Side-chain edits at a nanobody interface with a DUF3846 protein

The starting design is a 122-residue nanobody that lays its framework face, together with parts of all three CDR loops, against a helix and the neighbouring strands and loops of a DUF3846 domain-containing protein from Priestia aryabhattai. All structures and changes in binding described here are computed, and none is confirmed by measurement.

Target sequence, possibly one domain of the protein: MLKVIIVEPNEMPYVREIGDGLYCMRKIVGGYIECVNLGIGLTLVCNEEGKLNGLPPNRIVGGDVIAGTFFLTKREANTGDFVDLSELEIEMLMNDFCEFVIGR

Starting design: QVQLQESGGGSVQAGGSLTLSCAASGYTGNLAIMGWFRQAPGKENEGVAAIRVKSGSTTYADSVKGRFTISRDNAKDTVYLRMNSLKPEDTAIYYCASFNLNPDTGLINFYWGQGTQVTVSS

In silico complex, binder last:
Amino acid sequence: MLKVIIVEPNEMPYVREIGDGLYCMRKIVGGYIECVNLGIGLTLVCNEEGKLNGLPPNRIVGGDVIAGTFFLTKREANTGDFVDLSELEIEMLMNDFCEFVIGR
Amino acid sequence: QVQLQESGGGSVQAGGSLTLSCAASGYTGNLAIMGWFRQAPGKENEGVAAIRVKSGSTTYADSVKGRFTISRDNAKDTVYLRMNSLKPEDTAIYYCASFNLNPDTGLINFYWGQGTQVTVSS
């Protein structure tokens, strides 16, 4: 199980524990996953073809519109394995994504 | 763009103290939060301490509470991490990080520095 932050279009972010397999991740984003490195192990996981599949615009991150539901997680630097977000990391990330809803 | 430059790393004996500095330069007016992460060999990156620019409120990892203090000099766009009672477990590369809002687009940008090594000998 992984503790992650789920960000749905036009909704406030929320913390959830999810299964750590690709099946669970694909269900959350609605397709094949794309990982975007935010730095220092922090990772955004979104639908690889979200724009092509007409998923609703969600947030602007790193100069790009992310379409559809995505989640924020952490990856271990040496292995690339997904790991839990800490309470401090959740605190740092939650506020930033709460304020940047497209269309507000 | 924002650039972050860490300094103050080095070697100390267990029980010693160090203060890290992170100077922010460039387009710094929209910084929302500044903080420190660390990476020990063979371990995942972990958040250490953060300070919110506007409110000044601070958050710490449980492993450093009571030993580390984060502070910010608003006039200099500089964040400090005062580390007391250092343990060998604190040995890591320490990275300064910042997240900011672009008010024109709502764009979230993530910035981090090159890191500074802290080594604590037993």

Residues are numbered sequentially along each chain, not by an antibody scheme. Binder I33, F37, A50 and F99 surround target M92 on the helix, while binder F37, N45, Y95 and W112 gather around target I40. In CDR3, F110 meets target L38 and L93, and L107 rests on target I60. Each mutant is made from the best design so far and compared with it.

T59W enlarges a CDR2 threonine that lies against target L88. The mutant ranks worse than the starting design. No reliable pose emerges, so the new contacts are unknown, but the indole may be too bulky for this spot beside the helix.

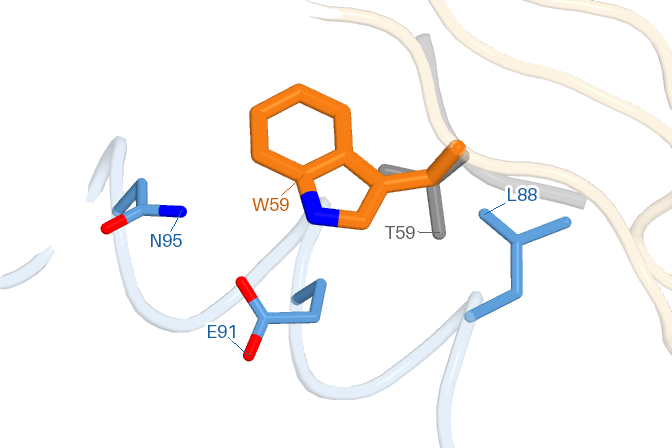
T59W near target L88, E91 and N95, with the old side chain in gray, the new one in orange and target residues in blue. The close-ups each come from a single predicted structure, whose polar contacts are dashed; a bond that most other predictions lack is treated as absent in the text.

F99Y adds a hydroxyl to a CDR3 ring that contacts target L42, M92 and L93. This edit is expected to hurt. The binder can no longer be placed with confidence, and a plausible cause is the cost of burying a polar group among nonpolar side chains.

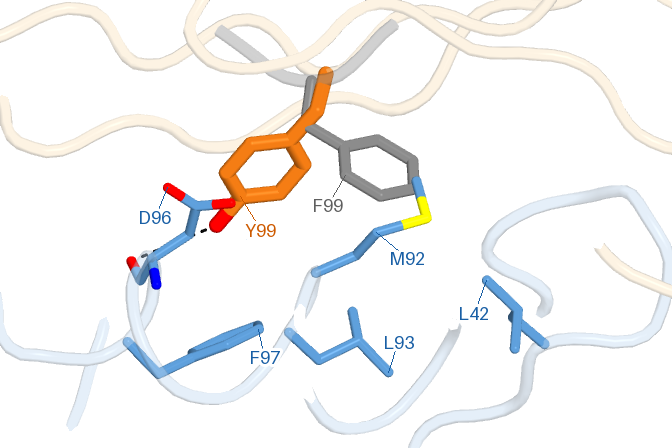
F99Y with target L42, M92, L93, D96 and F97.

F110R puts arginine in place of the CDR3 phenylalanine lying on target L38 and L93. The result scores far below the starting design. Its pose is uncertain, but two leucines would offer a charged group nothing to make up for the water it sheds on burial.

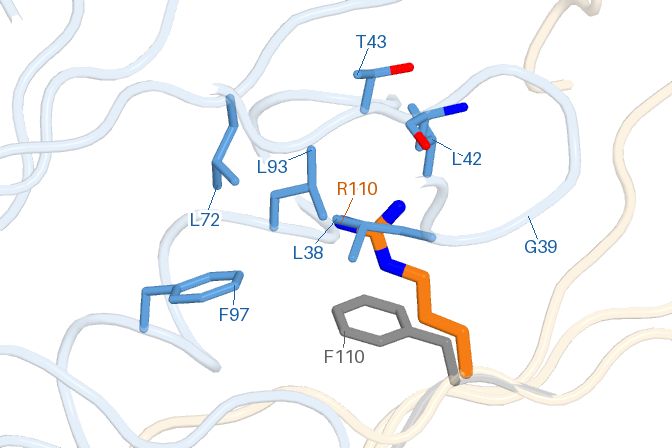
F110R laid onto the earlier design's pose, with target L38, L42, L93 and F97.

In CDR1, I33S shortens a side chain that touches target M92. The mutant ranks about the same, and isoleucine is kept. Serine only grazes target M92, N95 and D96, which suggests that the other binder residues around the methionine supply enough packing.

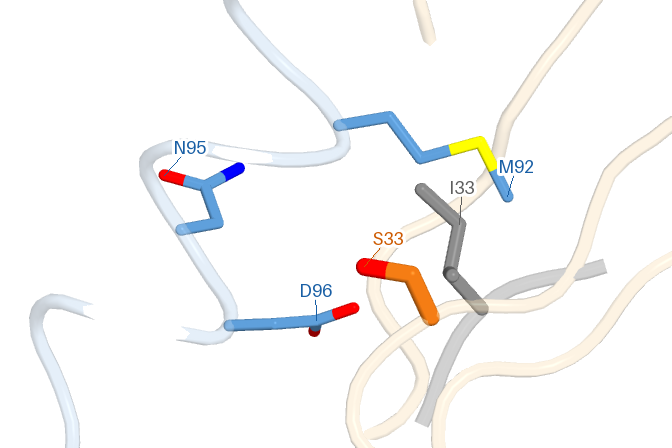
I33S beside target M92, N95 and D96.

G106R gives a side chain to a CDR3 glycine that makes only faint contact with target I60. The mutant is expected to be a stronger binder and becomes the best design so far. The arginine lies against target F100, while binder L101 gains contact with target E99 and binder F110 with target V61. The long side chain probably extends the interface onto the target loop that follows the helix.

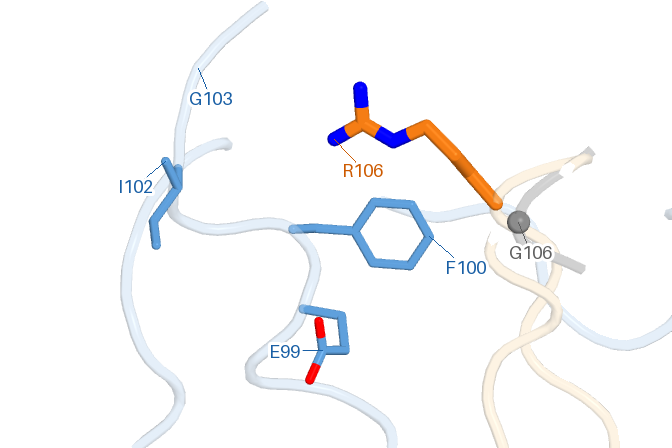
G106R with target E99, F100, I102 and G103.

I108T alters a CDR3 residue whose backbone hydrogen-bonds to the backbone of target I60 and G62, and which nestles among target V61, D96, F97 and F100. It scores below the G106R design. The model yields no dependable pose. Threonine can still form the same backbone bonds, so the loss more likely reflects its smaller, more polar side chain.

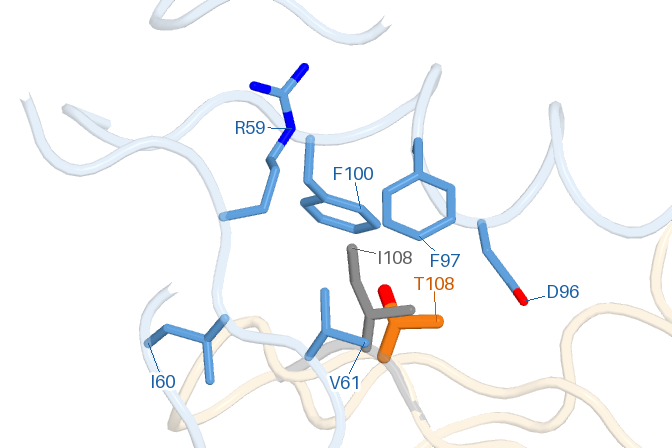
I108T among target I60, V61, D96, F97 and F100.

A32L lengthens a CDR1 alanine that only just reaches target N95. This mutant ranks far worse than the best design so far. With no well-defined complex to inspect, the reason is tentative: leucine may need more room than there is between CDR1 and the target helix.

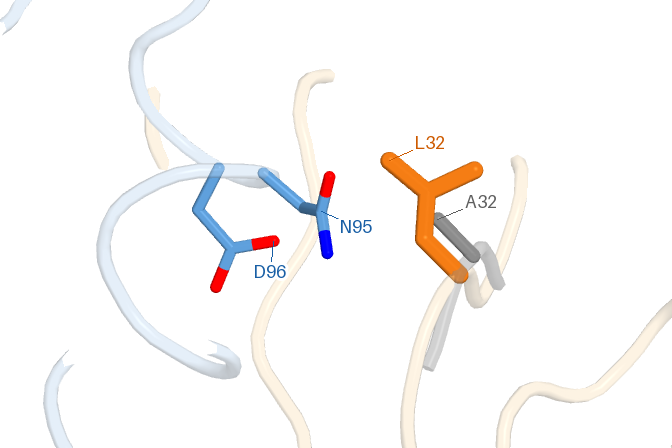
A32L next to target N95 and D96.

A32T replaces the same alanine, at the edge of target N95, with threonine. It scores far above the G106R design, and A32T+G106R is carried forward. The threonine touches target D96 and hydrogen-bonds to it, and binder I33 now reaches target N95, although binder F110 loses target V61. Given the result with leucine, the site appears to suit a compact side chain that can donate a hydrogen bond to the aspartate.

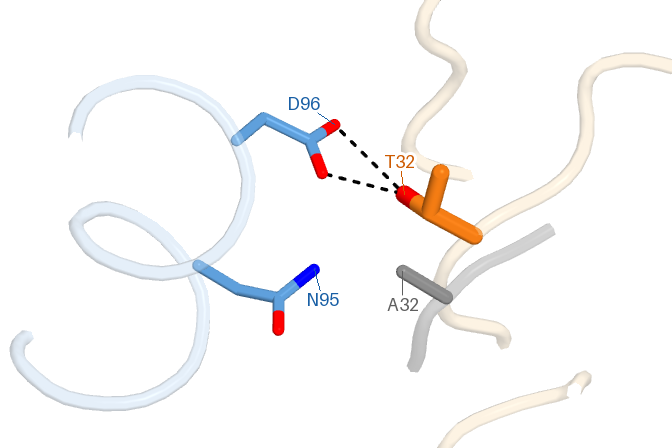
A32T next to target N95 and D96.

F110Y adds a hydroxyl to the CDR3 ring that now rests on target L38, L93 and F97. The mutant is expected to be a much weaker binder. Tyrosine keeps only the contact with L38, and binder T32, F37 and L101 lose their packing on target D96, I40 and E99, respectively. As with arginine here, a polar group seems unwelcome in this hydrophobic patch, and accommodating it may shift the whole binder.

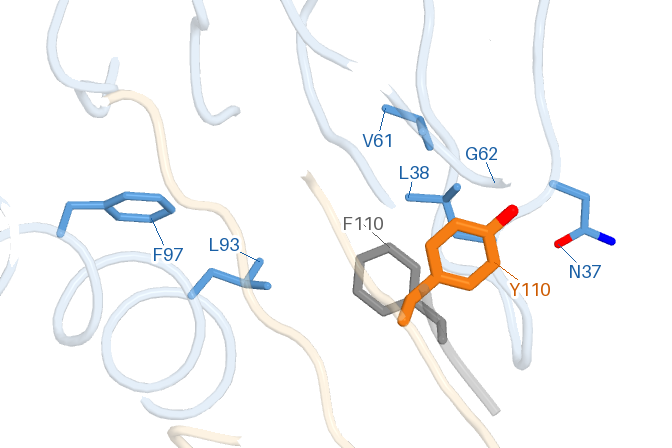
F110Y with target L38, V61, L93 and F97.

A50V adds two methyl groups to a CDR2 alanine in contact with target M92. It ranks worse than the best design so far. Valine still touches the methionine, but binder F99 loses target L93, so the extra bulk may disturb how the helix seats against the binder.

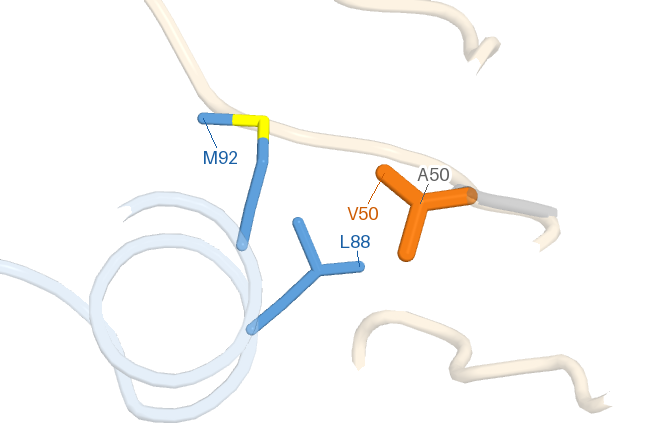
A50V beside target L88 and M92.

L107N exchanges a CDR3 leucine lying on target I60 and G62 for a polar residue of similar size. The edit is expected to help, making A32T+G106R+L107N the best design so far. Asparagine stays against target I60 and hydrogen-bonds to the backbone of target G62 and G63. These glycines present mostly backbone, which may suit an amide better than a leucine.

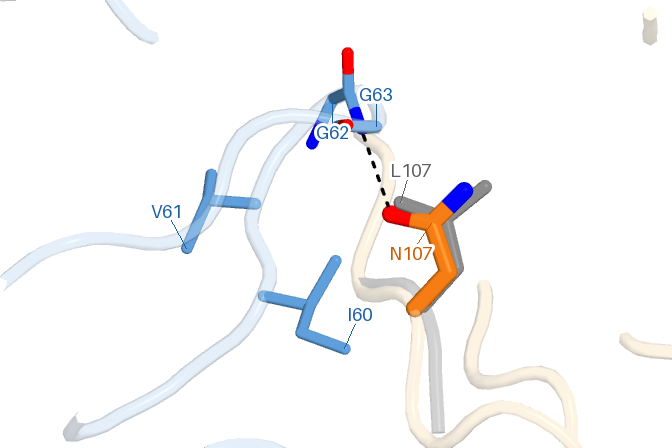
L107N along target I60, V61, G62 and G63.

T105F places an aromatic ring at a CDR3 position that only brushes target I60. The mutant scores far below the best design so far. The ring finds no lasting partner on the target. Binder R106 gains a backbone hydrogen bond with target I60 and binder I108 reaches target R59, but binder T32 and E44 lose packing on target D96 and V83, and binder N45 loses its hydrogen bond to the target A77 backbone. The pattern suggests that CDR3 rearranges at the expense of distant contacts.

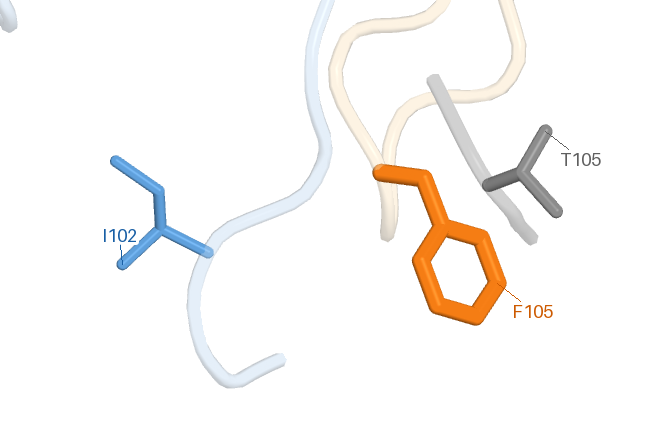
T105F with target I102.

I108R introduces a charge at the residue that pairs with the backbone of target I60 and G62 and leans on target D96 and F97. A weaker binder is expected. Arginine keeps those contacts, forms a salt bridge with target D96 and hydrogen-bonds to the backbone of target D96 and E99, while other CDR3 residues gain packing. However, it sits close to the positive charge of target R59, binder T32 loses its hold on D96, and binder N45 loses its bond to target A77. Repulsion and competition for the aspartate probably outweigh the added contacts.

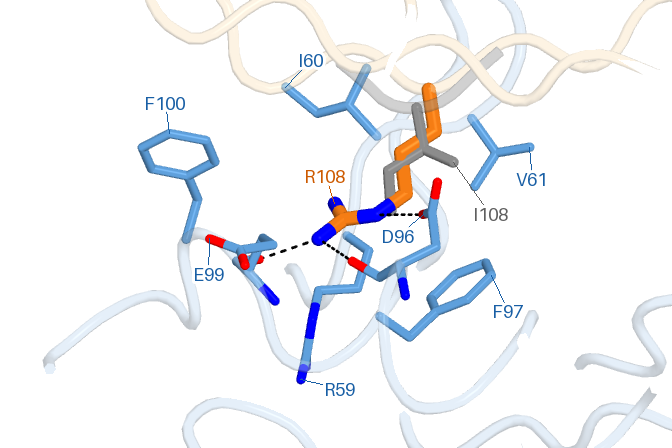
I108R among target R59, I60, D96, F97 and E99.

I108P substitutes proline for the same isoleucine, with its backbone bonds to target I60 and G62. It ranks far worse than the best design so far. No trustworthy pose is obtained, but proline lacks an amide hydrogen and restricts the chain, so it probably breaks the backbone pairing. That would explain why it costs more than threonine or arginine.

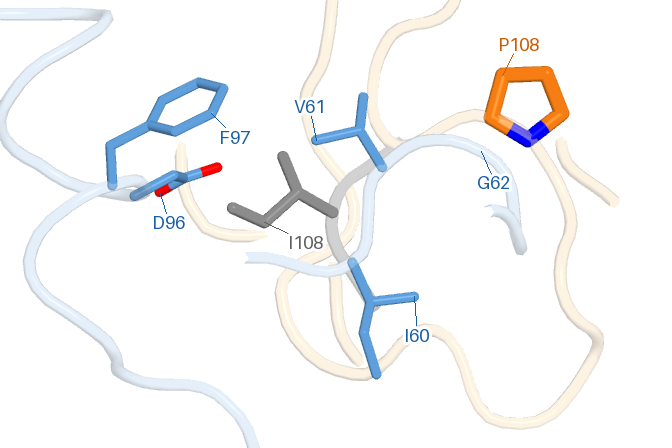
I108P laid onto the earlier design's pose, with target I60, V61, G62, D96 and F97.

N107G removes the side chain of the residue that touches target I60 and bonds to the backbone of target G62 and G63. The mutant scores about level with the best design so far, and asparagine stays. Glycine only skims target I60 and F100. Binder L101 gains target D96 and F100, binder R106 also gains F100, and binder N45 loses packing on target I40. Either these gains offset the lost bonds, or the benefit of L107N comes partly from replacing leucine with a residue that turns more easily, as both asparagine and glycine do.

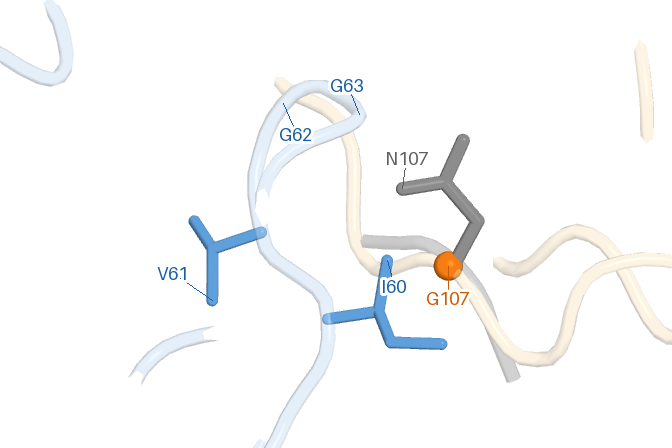
N107G along target I60, V61, G62 and G63.

R106V replaces the arginine, which in this design forms a salt bridge with target E99 and lies against target I102. This edit is expected to hurt. Valine makes only glancing contact with target I60, E99, V101 and R104, and binder N45 loses its bond to the target A77 backbone. It seems to lack both the reach and the charge to engage this target loop.

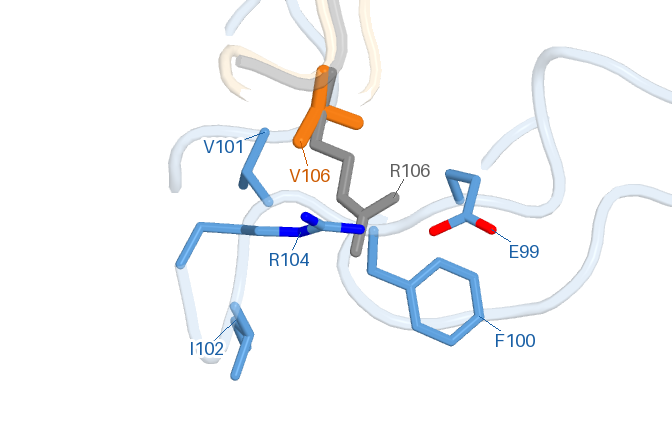
R106V with target E99, V101, I102 and R104.

R106S puts a small polar residue in place of that arginine and its contacts with target E99 and I102. The mutant ranks far worse than the best design so far. Serine scarcely reaches target I60, and the bond from binder N45 to target A77 is again lost. Polarity alone appears insufficient here, and serine may fare worse than valine because it offers even less surface.

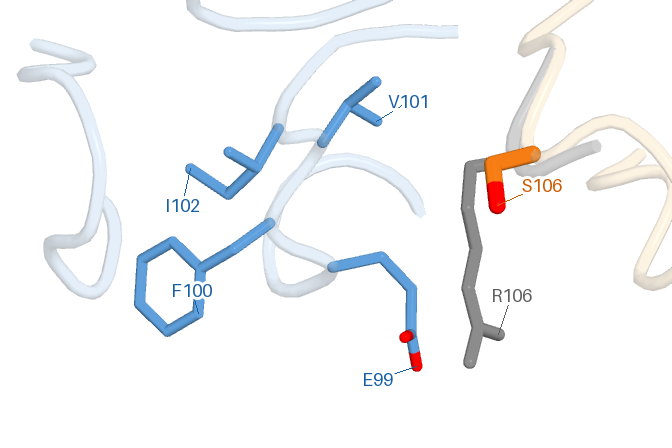
R106S with target E99, F100, V101 and I102.

The best design overall is A32T+G106R+L107N. It ranks far better than the starting design, and its interface is predicted with confidence.

Final design: QVQLQESGGGSVQAGGSLTLSCAASGYTGNLTIMGWFRQAPGKENEGVAAIRVKSGSTTYADSVKGRFTISRDNAKDTVYLRMNSLKPEDTAIYYCASFNLNPDTRNINFYWGQGTQVTVSS

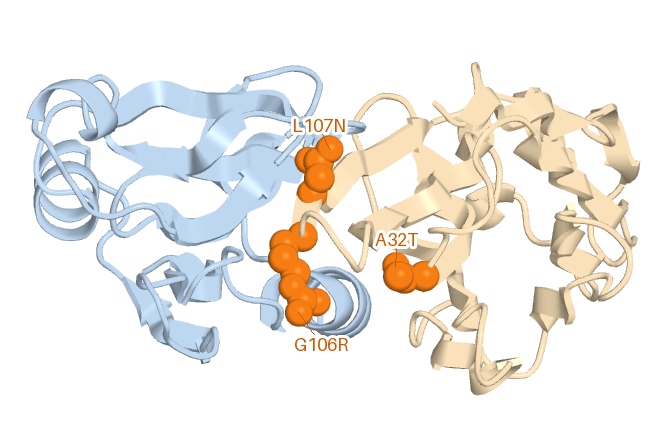
The final complex, with the target in pale blue, the binder in pale orange and the side chains that differ from the start as orange spheres.

The predictions favor a binder with a nonpolar core and well-placed polar contacts around it. Phenylalanines at binder positions 99 and 110 cover target L38, M92, L93 and F97, while isoleucine at 108 combines hydrophobic packing with backbone pairing to target I60 and G62. Framework residues F37, N45, Y95 and W112 enclose target I40, although no mutant tests them. Around this core, the favored choices are threonine at binder position 32 for target D96, arginine at 106 for the target loop from E99 to I102, and asparagine or glycine at 107. Position 33 accepts either isoleucine or serine.

The predictions disfavor a ring hydroxyl at binder positions 99 and 110, arginine at 108 or 110, threonine and especially proline at 108, and short side chains at 106. They also argue against the added bulk of leucine at 32, valine at 50, tryptophan at 59 and phenylalanine at 105.